# Design review: a minibinder against a Pseudonocardia PaaI family thioesterase

A histidine at the end of a strand marks this site on a PaaI family thioesterase from Pseudonocardia. It lies between a short, arginine-bearing loop and a sheet face of mixed polar and hydrophobic side chains. All structures and binding effects described here were computed, and none is an experimental finding.

Target sequence: MNRADVPESPVEDPANRPPEGYRRHGRSSPFVDLVGPLYSRGEGMNLRLALRVDSRHLNGTGTVHGGVLATLADLAIGYAVASSTDPPTPLTTSSLTVYLSGMARPGDLVTTSSNLQHRGSRVMLAHCTLAVGTRTIAQASAVFVPGRTAPSP

Starting binder, 75 residues: GDAERLRRFLDYIRRRSPDVPRVDVEDVVRNSNLVAAVVVVPGLRYFLDLDSDDDPVPIDFLSNSVSITLISVDD

Co-folded model of the target and the binder:
């Protein structure tokens, strides 16, 4: 039974369209698929991610779960730092500290802005701000170390 | 060495923020492959890269707490 055509999608939900100036971010993983879709604009350390909040992201009080914000921060900083080298460096998050200062609700677009604060031989330090529009809702600081190198097939 | 650098880093911060906990620096360096340290105090974050001779990097940070994070790597 490998003729299972995926049922045709219903009319596209406007909430699933990329925000103006963003594109569907092409990098994914099984965990990112649970949280996403993610959108992005810019490149390298200028990379900004965006996540549209929906019911999957909510805590028990109906606002965005702090863990979702931490995930978005980790991804935003990690993608930016990893792509700051040629070839891109595999990285492991060694420490992530998140200060949660605001809320997001269904329909909000959470966006990120990252900056590299230190690039050492065995450690990198980066910062990320998360916002809804102009309202900052979280800040994050992350330390990365080089990931274990795996042979590519 | 690394123990002396870590001690100087923590002493420097403690002079400005006396609530920073004391750490048995010699024990930590002896028992781990330490590469970096992060200290958070209210309003600021400091970062020490043990491979770098540069001064610590203080950065504004929205925090009301004090913490020390020691970063180690596997051999």
């Amino acid at each position: 039974m490998n003729r299972a055509d995926v049922p045709e999608s219903p009319v596209e939900d406007p909430a699933n369209r990329p925000p103006e100036g963003y594109r569907r971010h092409g990098r994914s993983s099984p965990f990112v698929d649970l949280v996403g879709p993610l959108y992005s604009r810019g490149e390298g350390m200028n990379l900004r991610l965006a996540l549209r909040v929906d019911s999957r992201h909510l805590n028990g009080t109906g606002t965005v779960h702090g863990g979702v914000l931490a995930t978005l921060a980790d991804l935003a900083i990690g993608y930016a730092v990893a792509s700051s080298t040629d070839p891109p460096t595999p990285l492991t998050t060694s420490s992530l500290t998140v200060y949660l200062s605001g809320m997001a609700r269904p329909g909000d677009l959470v966006t990120t802005s990252s900056n590299l604060q230190h690039r050492g031989s065995r450690v990198m330090l980066a910062h990320c701000t998360l916002a809804v529009g102009t309202r900052t809702i979280a800040q994050a600081s992350a330390v990365f170390v080089p990931g274990r190198t795996a042979p590519s097939p | 060495g690394d123990a002396e650098r870590l001690r100087r880093f923590l002493d420097y911060i403690r002079r400005r923020s006396p609530d920073v906990p004391r750490v048995d620096v010699e024990d930590v360096v002896r028992n781990s492959n330490l590469v970096a340290a992060v200290v958070v105090v209210p309003g600021l974050r400091y970062f020490l890269d043990l491979d770098s001779d540069d001064d610590p990097v203080p950065i504004d940070f929205l925090s009301n707490s004090v913490s020390i994070t020691l970063i180690s790597v596997d051999d």

In the starting model, binder F47 and D49 met that histidine, target H118. Binder D51 reached target S121 and R122 in the loop, while the binder's own loop, around I59, F61 and L62, lay across the target's sheet.

## Candidate 1

When F47->E, D49->L and N64->T were introduced into the starting binder, predicted binding declined sharply. On the binder's second strand, F47 had rested against target H118, V123, L125 and V143, and D49 had hydrogen-bonded to H118. Loop residue N64 had only grazed target Y99. The variant could not be placed reliably, plausibly because it put a charge on a hydrophobic patch and removed a hydrogen bond.

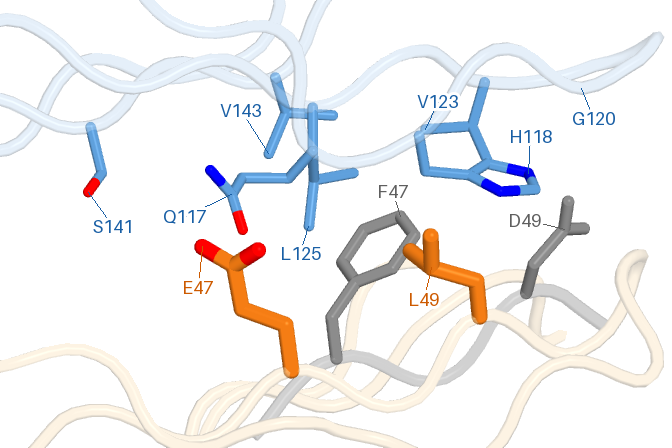
D49->L and F47->E near target H118, V123, L125 and V143, with old side chains gray, new ones orange and target residues blue. These views use one predicted model apiece and draw its polar contacts as dashes; a bond that most other predictions lack is treated as absent in the text.

## Candidate 2

The F47->H, D49->N variant was predicted to be a badly impaired binder. Again no dependable binding mode emerged. Histidine keeps a ring and asparagine keeps aspartate's shape, so the result suggested that hydrophobicity at 47, charge at 49, or both mattered around target H118.

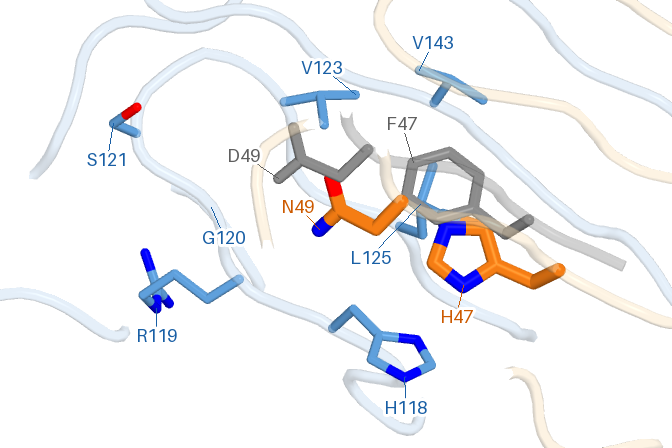
D49->N and F47->H beside target H118, V123 and L125.

## Candidate 3

For A36->S with F47->Y, the computed verdict was weaker binding. A36, on the binder's first strand, had touched target V123, as had F47. Each substitution added a hydroxyl where it might be hard to satisfy, but the modelled placement was too uncertain to confirm this.

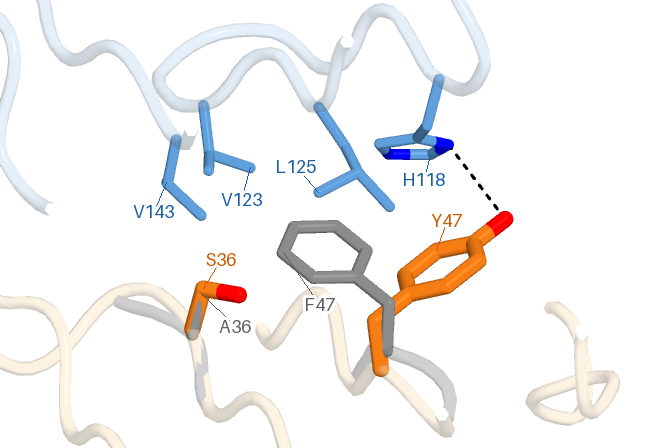
F47->Y and A36->S with target H118, V123, L125 and V143.

## Candidate 4

Bearing V40->Y and L62->P, the binder was predicted to bind much more strongly. V40, on the first strand, had made no lasting contact, whereas tyrosine reached target T97 and S141, packing against and hydrogen-bonding to both. Its long ring and terminal hydroxyl seemed suited to these small polar residues.

P62 kept leucine's contacts with target Y99 and Q139 and may have stiffened the loop, while binder F61 gained target A140. Neither substitution was tested alone, and both were carried forward.

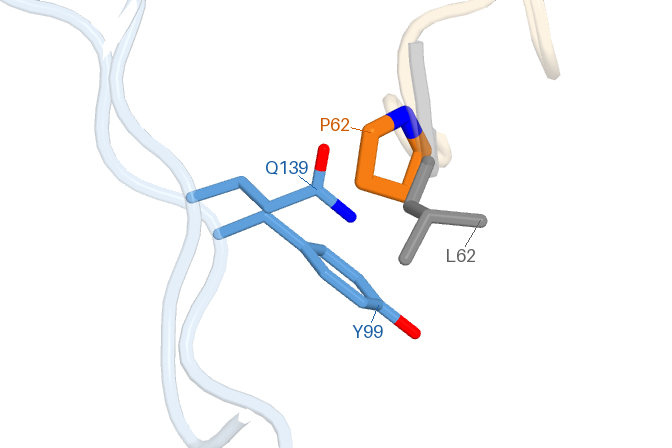
L62->P against target Y99 and Q139.

## Candidate 5

When F61->L, I71->V and V73->A entered the best design so far, modelled binding declined. L61 still lay on the sheet, exchanging target H127 for Y99. On the third strand, V71 only brushed target S94 and V143, where isoleucine had sat firmly, and A73 gave up target V145. Binder Y40 also lost its hydrogen bonds. The smaller side chains probably left the interface underfilled.

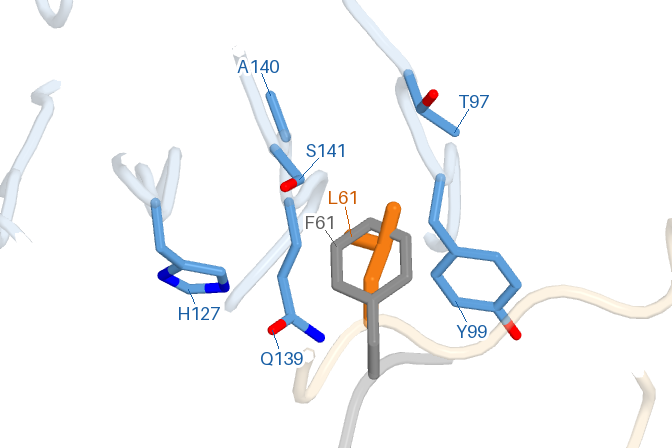
F61->L over target T97, Y99, H127 and Q139.

## Candidate 6

The variant with Y40->N, I59->N and P62->Y came out as a far poorer binder in the prediction. Asparagine at 40 was apparently too short to keep the bonds to target T97 and S141, and N59 left target Q117. Y62 traded proline's packing for a backbone hydrogen bond to target Q139. New contacts from binder F61 and S63 to target Y99 did not compensate.

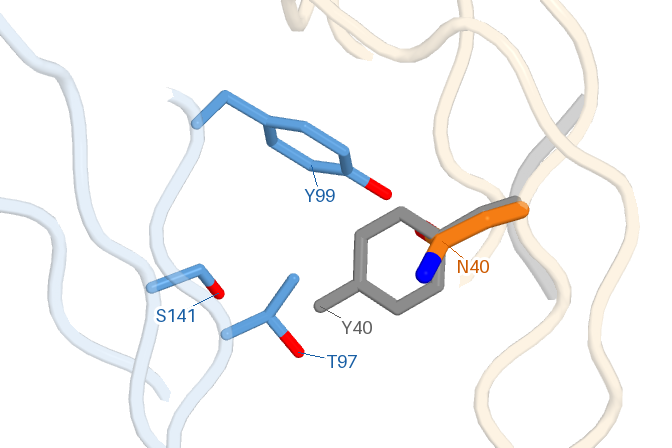
Y40->N facing target T97, Y99 and S141.

## Candidate 7

The predicted verdict on I59->D with F61->L was much weaker binding. I59 had leaned on target Q117, and F61 had covered the sheet from T97 to S141. No credible complex was obtained. Since L61 had allowed one in candidate 5, suspicion fell on the new charge at 59, though this remained an inference.

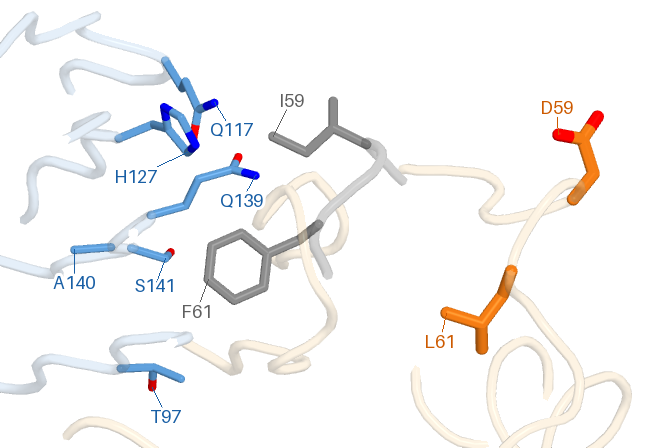
F61->L and I59->D laid onto the earlier design's pose, near target T97, Q117, H127 and Q139.

## Candidate 8

With I71->G and D74->A, the binder was expected to bind less strongly. Glycine removed the side chain that had met target S94 and V143, and may also have loosened the third strand. Alanine at loop position 74 ended a salt bridge with target R148. Either loss could have accounted for the decline.

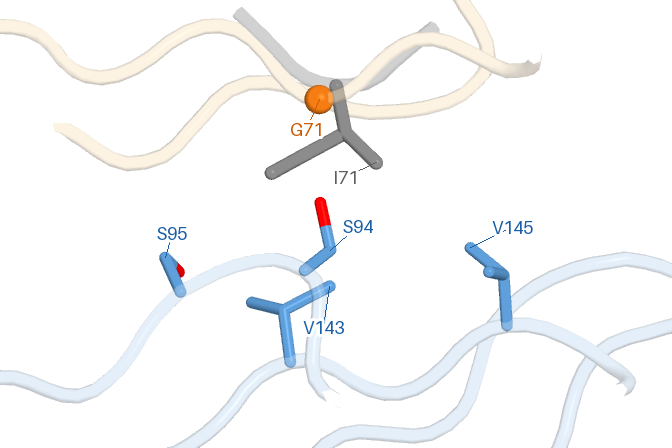
I71->G beside target S94, V143 and V145.

## Candidate 9

Introducing R45->E, D54->E and P56->F improved predicted binding. R45, on the second strand, had hydrogen-bonded to target Q117 and S141 and touched L125. Glutamate held no stable contact, and loop positions 54 and 56 had none before or after.

Instead, binder P58 and D60 formed backbone hydrogen bonds to target Q117, and I59 reached target L125, although Y40 lost its hold on target T97. Removing the long arginine may have let the loop settle against the sheet. All three substitutions were kept.

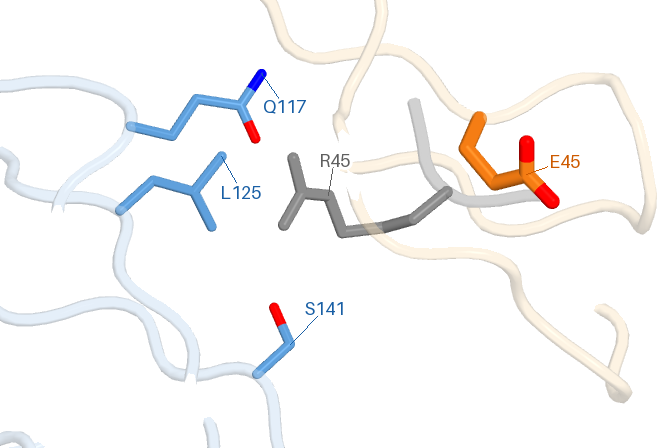
R45->E near target Q117, L125 and S141.

## Candidate 10

The D49->L, D51->W variant was modelled as a severely impaired binder, with no trustworthy placement. D49 had bonded to target H118, while loop residue D51 had hydrogen-bonded to target S121 and formed a salt bridge with R122. Hydrophobic replacements could supply none of these, a likely reason for the drop.

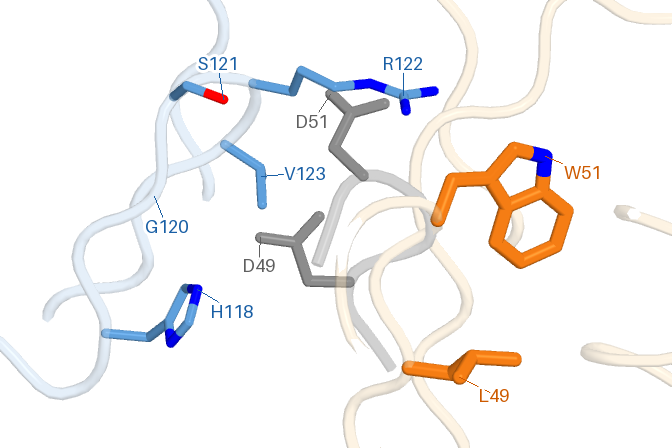
D49->L and D51->W at target H118, S121 and R122.

## Candidate 11

For L34->M with F61->P, the computed verdict was a large loss of binding. Loop position 34 only skimmed target R122 in either form. P61 abandoned phenylalanine's contacts with target Y99, H127 and Q139 through S141, and the backbone bonds to target Q117 disappeared. Binder E45 gained bonds to target H127 and S141, but proline may have constrained the loop unfavorably.

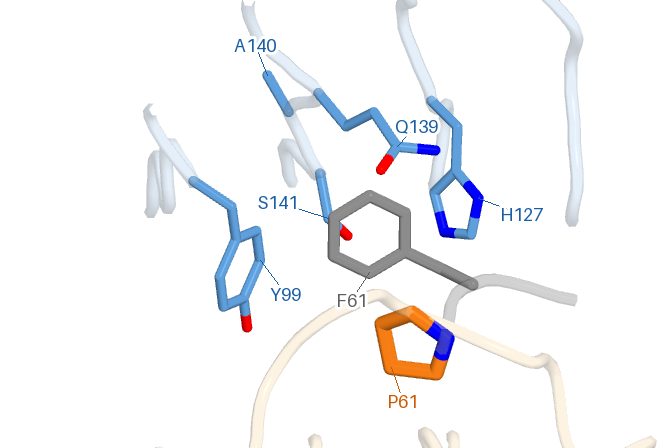
F61->P with target Y99, H127, Q139 and S141.

## Candidate 12

Carrying L34->I, D60->N and T69->N, the binder was predicted to hold the target less strongly. I34 lost a marginal contact with target R122, and N60 kept the backbone bond to target Q117. On the third strand, N69 lightly touched target S95, as threonine had, and also T97. These small changes did not explain the result.

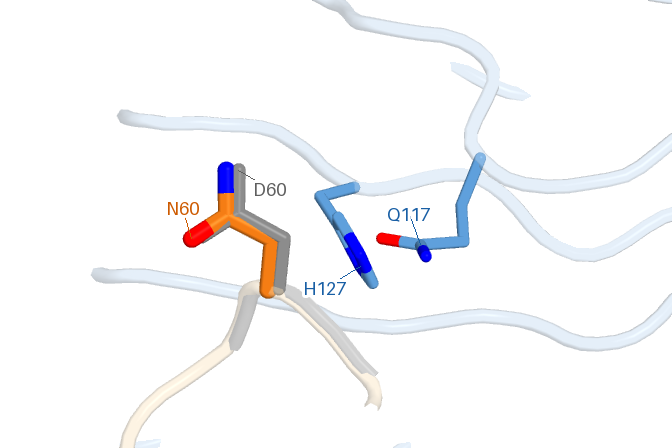
D60->N near target Q117 and H127.

## Candidate 13

When A36->H, F47->L and P58->Q were introduced, computed binding fell. H36 extended from target V123 to V143, while L47 kept target H118 and L125 but lost V123. Both backbone bonds from the binder's loop to target Q117 vanished. Leucine's smaller surface and the altered loop were each plausible causes.

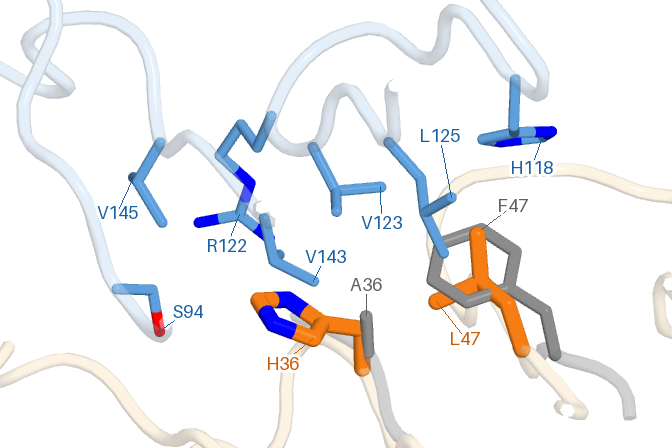
F47->L and A36->H around target H118, V123, L125 and V143.

## Candidate 14

The L34->V, F61->M variant was a weaker binder by prediction. V34 no longer brushed target R122. M61 covered much the same surface as phenylalanine, with target T97 replacing H127. Binder I59 slipped off target L125, and binder N64 and S65 lost contacts with target Y99, suggesting that the loop had shifted.

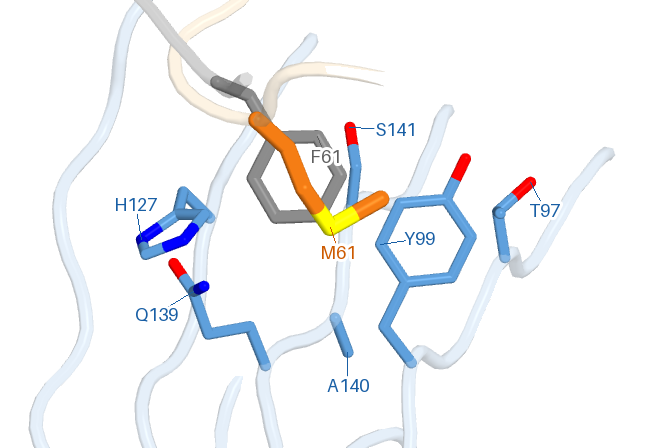
F61->M over target T97, Y99, H127 and Q139.

## Candidate 15

The modelled verdict on N33->P, F47->M and F61->W was far weaker binding. P33, in a loop, dropped a faint contact with target R122, and M47 kept phenylalanine's partners. W61 retained only target H127 and Q139, while binder S63 and N64 came away from target Y99. The bulky indole may have displaced the loop.

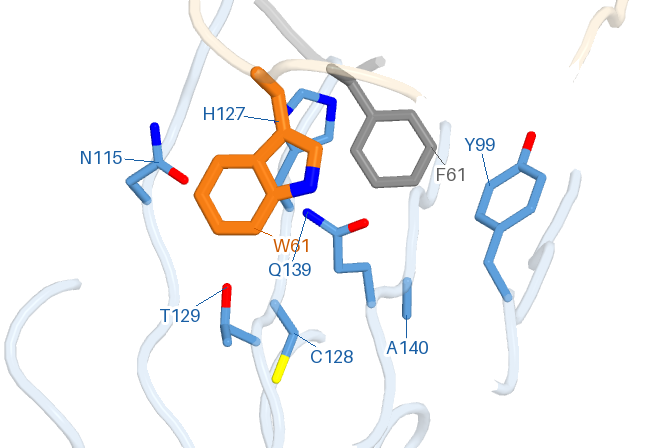
F61->W beside target Y99, H127 and Q139.

## Candidate 16

Bearing A36->Q, I59->Y and N64->E, the binder was predicted to bind far less strongly. Q36 added target V143, Y59 hydrogen-bonded to the backbone of target Q117, and E64 bonded to target Y99. However, binder P58 and D60 lost their bonds to Q117, and F61 left target H127. The larger side chains may have gained their contacts at the expense of the loop's fit.

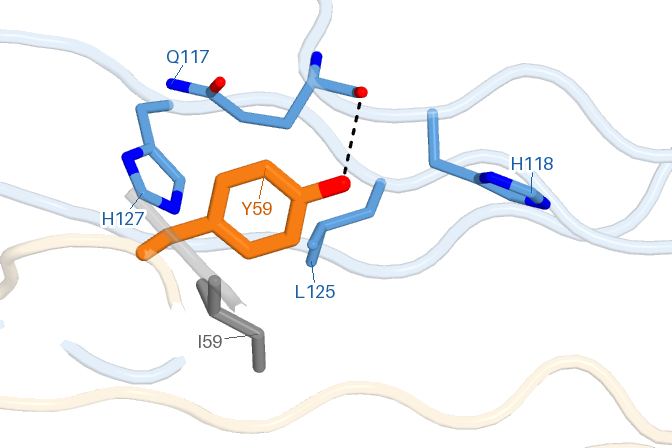
I59->Y against target Q117 and L125.

## Candidate 17

Adding N33->I, D49->E and P58->G to the best design so far lowered predicted binding. I33 stayed at the fringe of target R122. E49 preserved the bond to target H118 and also reached G120 and the backbone of S121, so a longer acid appeared to fit. With glycine at 58, the backbone bonds to target Q117 were lost, and added loop flexibility was a possible cost.

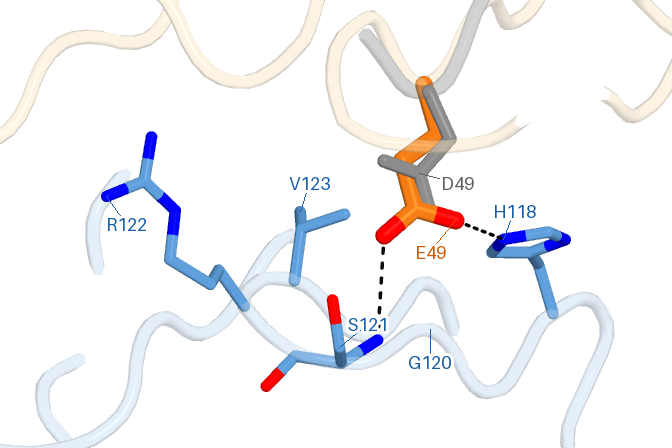
D49->E with target H118, G120, S121 and V123.

## Candidate 18

The F61->S, I68->V variant was predicted to be an improved binder, and both substitutions were kept. Serine gave up the ring's broad packing and only grazed target Y99, while position 68, on the third strand, stayed clear of the target. The loop's backbone bonds to target Q117 were lost, but binder E45 now touched target L125 and hydrogen-bonded to H127 and S141.

A small side chain at 61 may have made room for the glutamate. Yet E45 had made the same bonds in candidate 11, so they could not alone explain the gain.

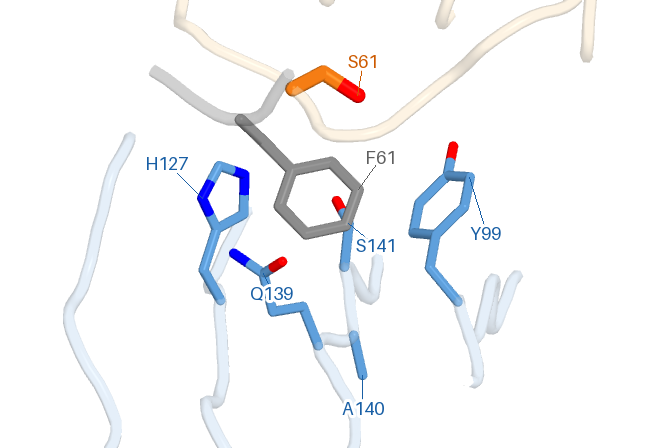
F61->S near target Y99, H127, Q139 and S141.

## The resulting design

Candidate 18 was the best overall, with a confidently modelled interface and much stronger predicted binding than the start. It combined V40->Y, R45->E, D54->E, P56->F, F61->S, L62->P and I68->V.

Final sequence: GDAERLRRFLDYIRRRSPDVPRVDVEDVVRNSNLVAAVVYVPGLEYFLDLDSDEDFVPIDSPSNSVSVTLISVDD

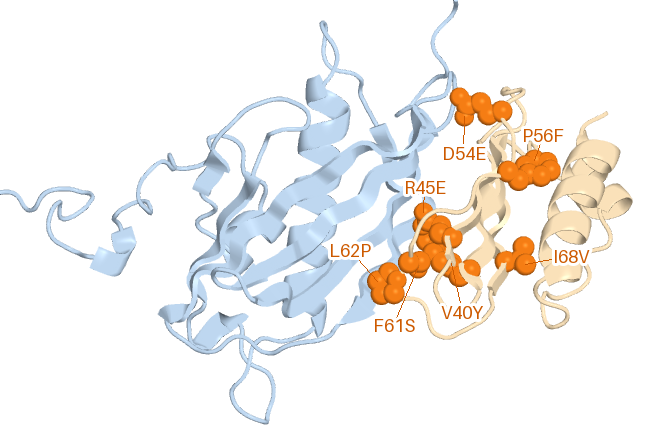
The whole final complex, with the target pale blue, the binder pale orange and side chains that differ from the start as orange spheres.

## What the target wants

Because substitutions always came in groups, single-position preferences remained inferences. Around target H118, V123, L125 and V143, the predictions favored phenylalanine at binder position 47, with a small A36 nearby. They favored aspartates at 49 and 51, facing target H118, S121 and R122. Every variant with a more polar residue at 47, or without an acid at 49, lost a reliable binding mode.

On the polar part of the sheet, the predictions favored binder Y40 and E45, which bonded to target S141 and, for E45, H127. They also favored nonpolar contacts from binder I59 to target Q117, P62 to Y99 and Q139, I71 to S94 and V143, and V73 to V145.

At binder position 61, serine was favored in combination with V68, whereas leucine, methionine, proline and tryptophan appeared only in weaker predicted binders. The predictions also argued against shrinking 71, placing polar or bulky residues at 59, and replacing P58. Extra contacts from larger side chains were no guarantee of better predicted binding.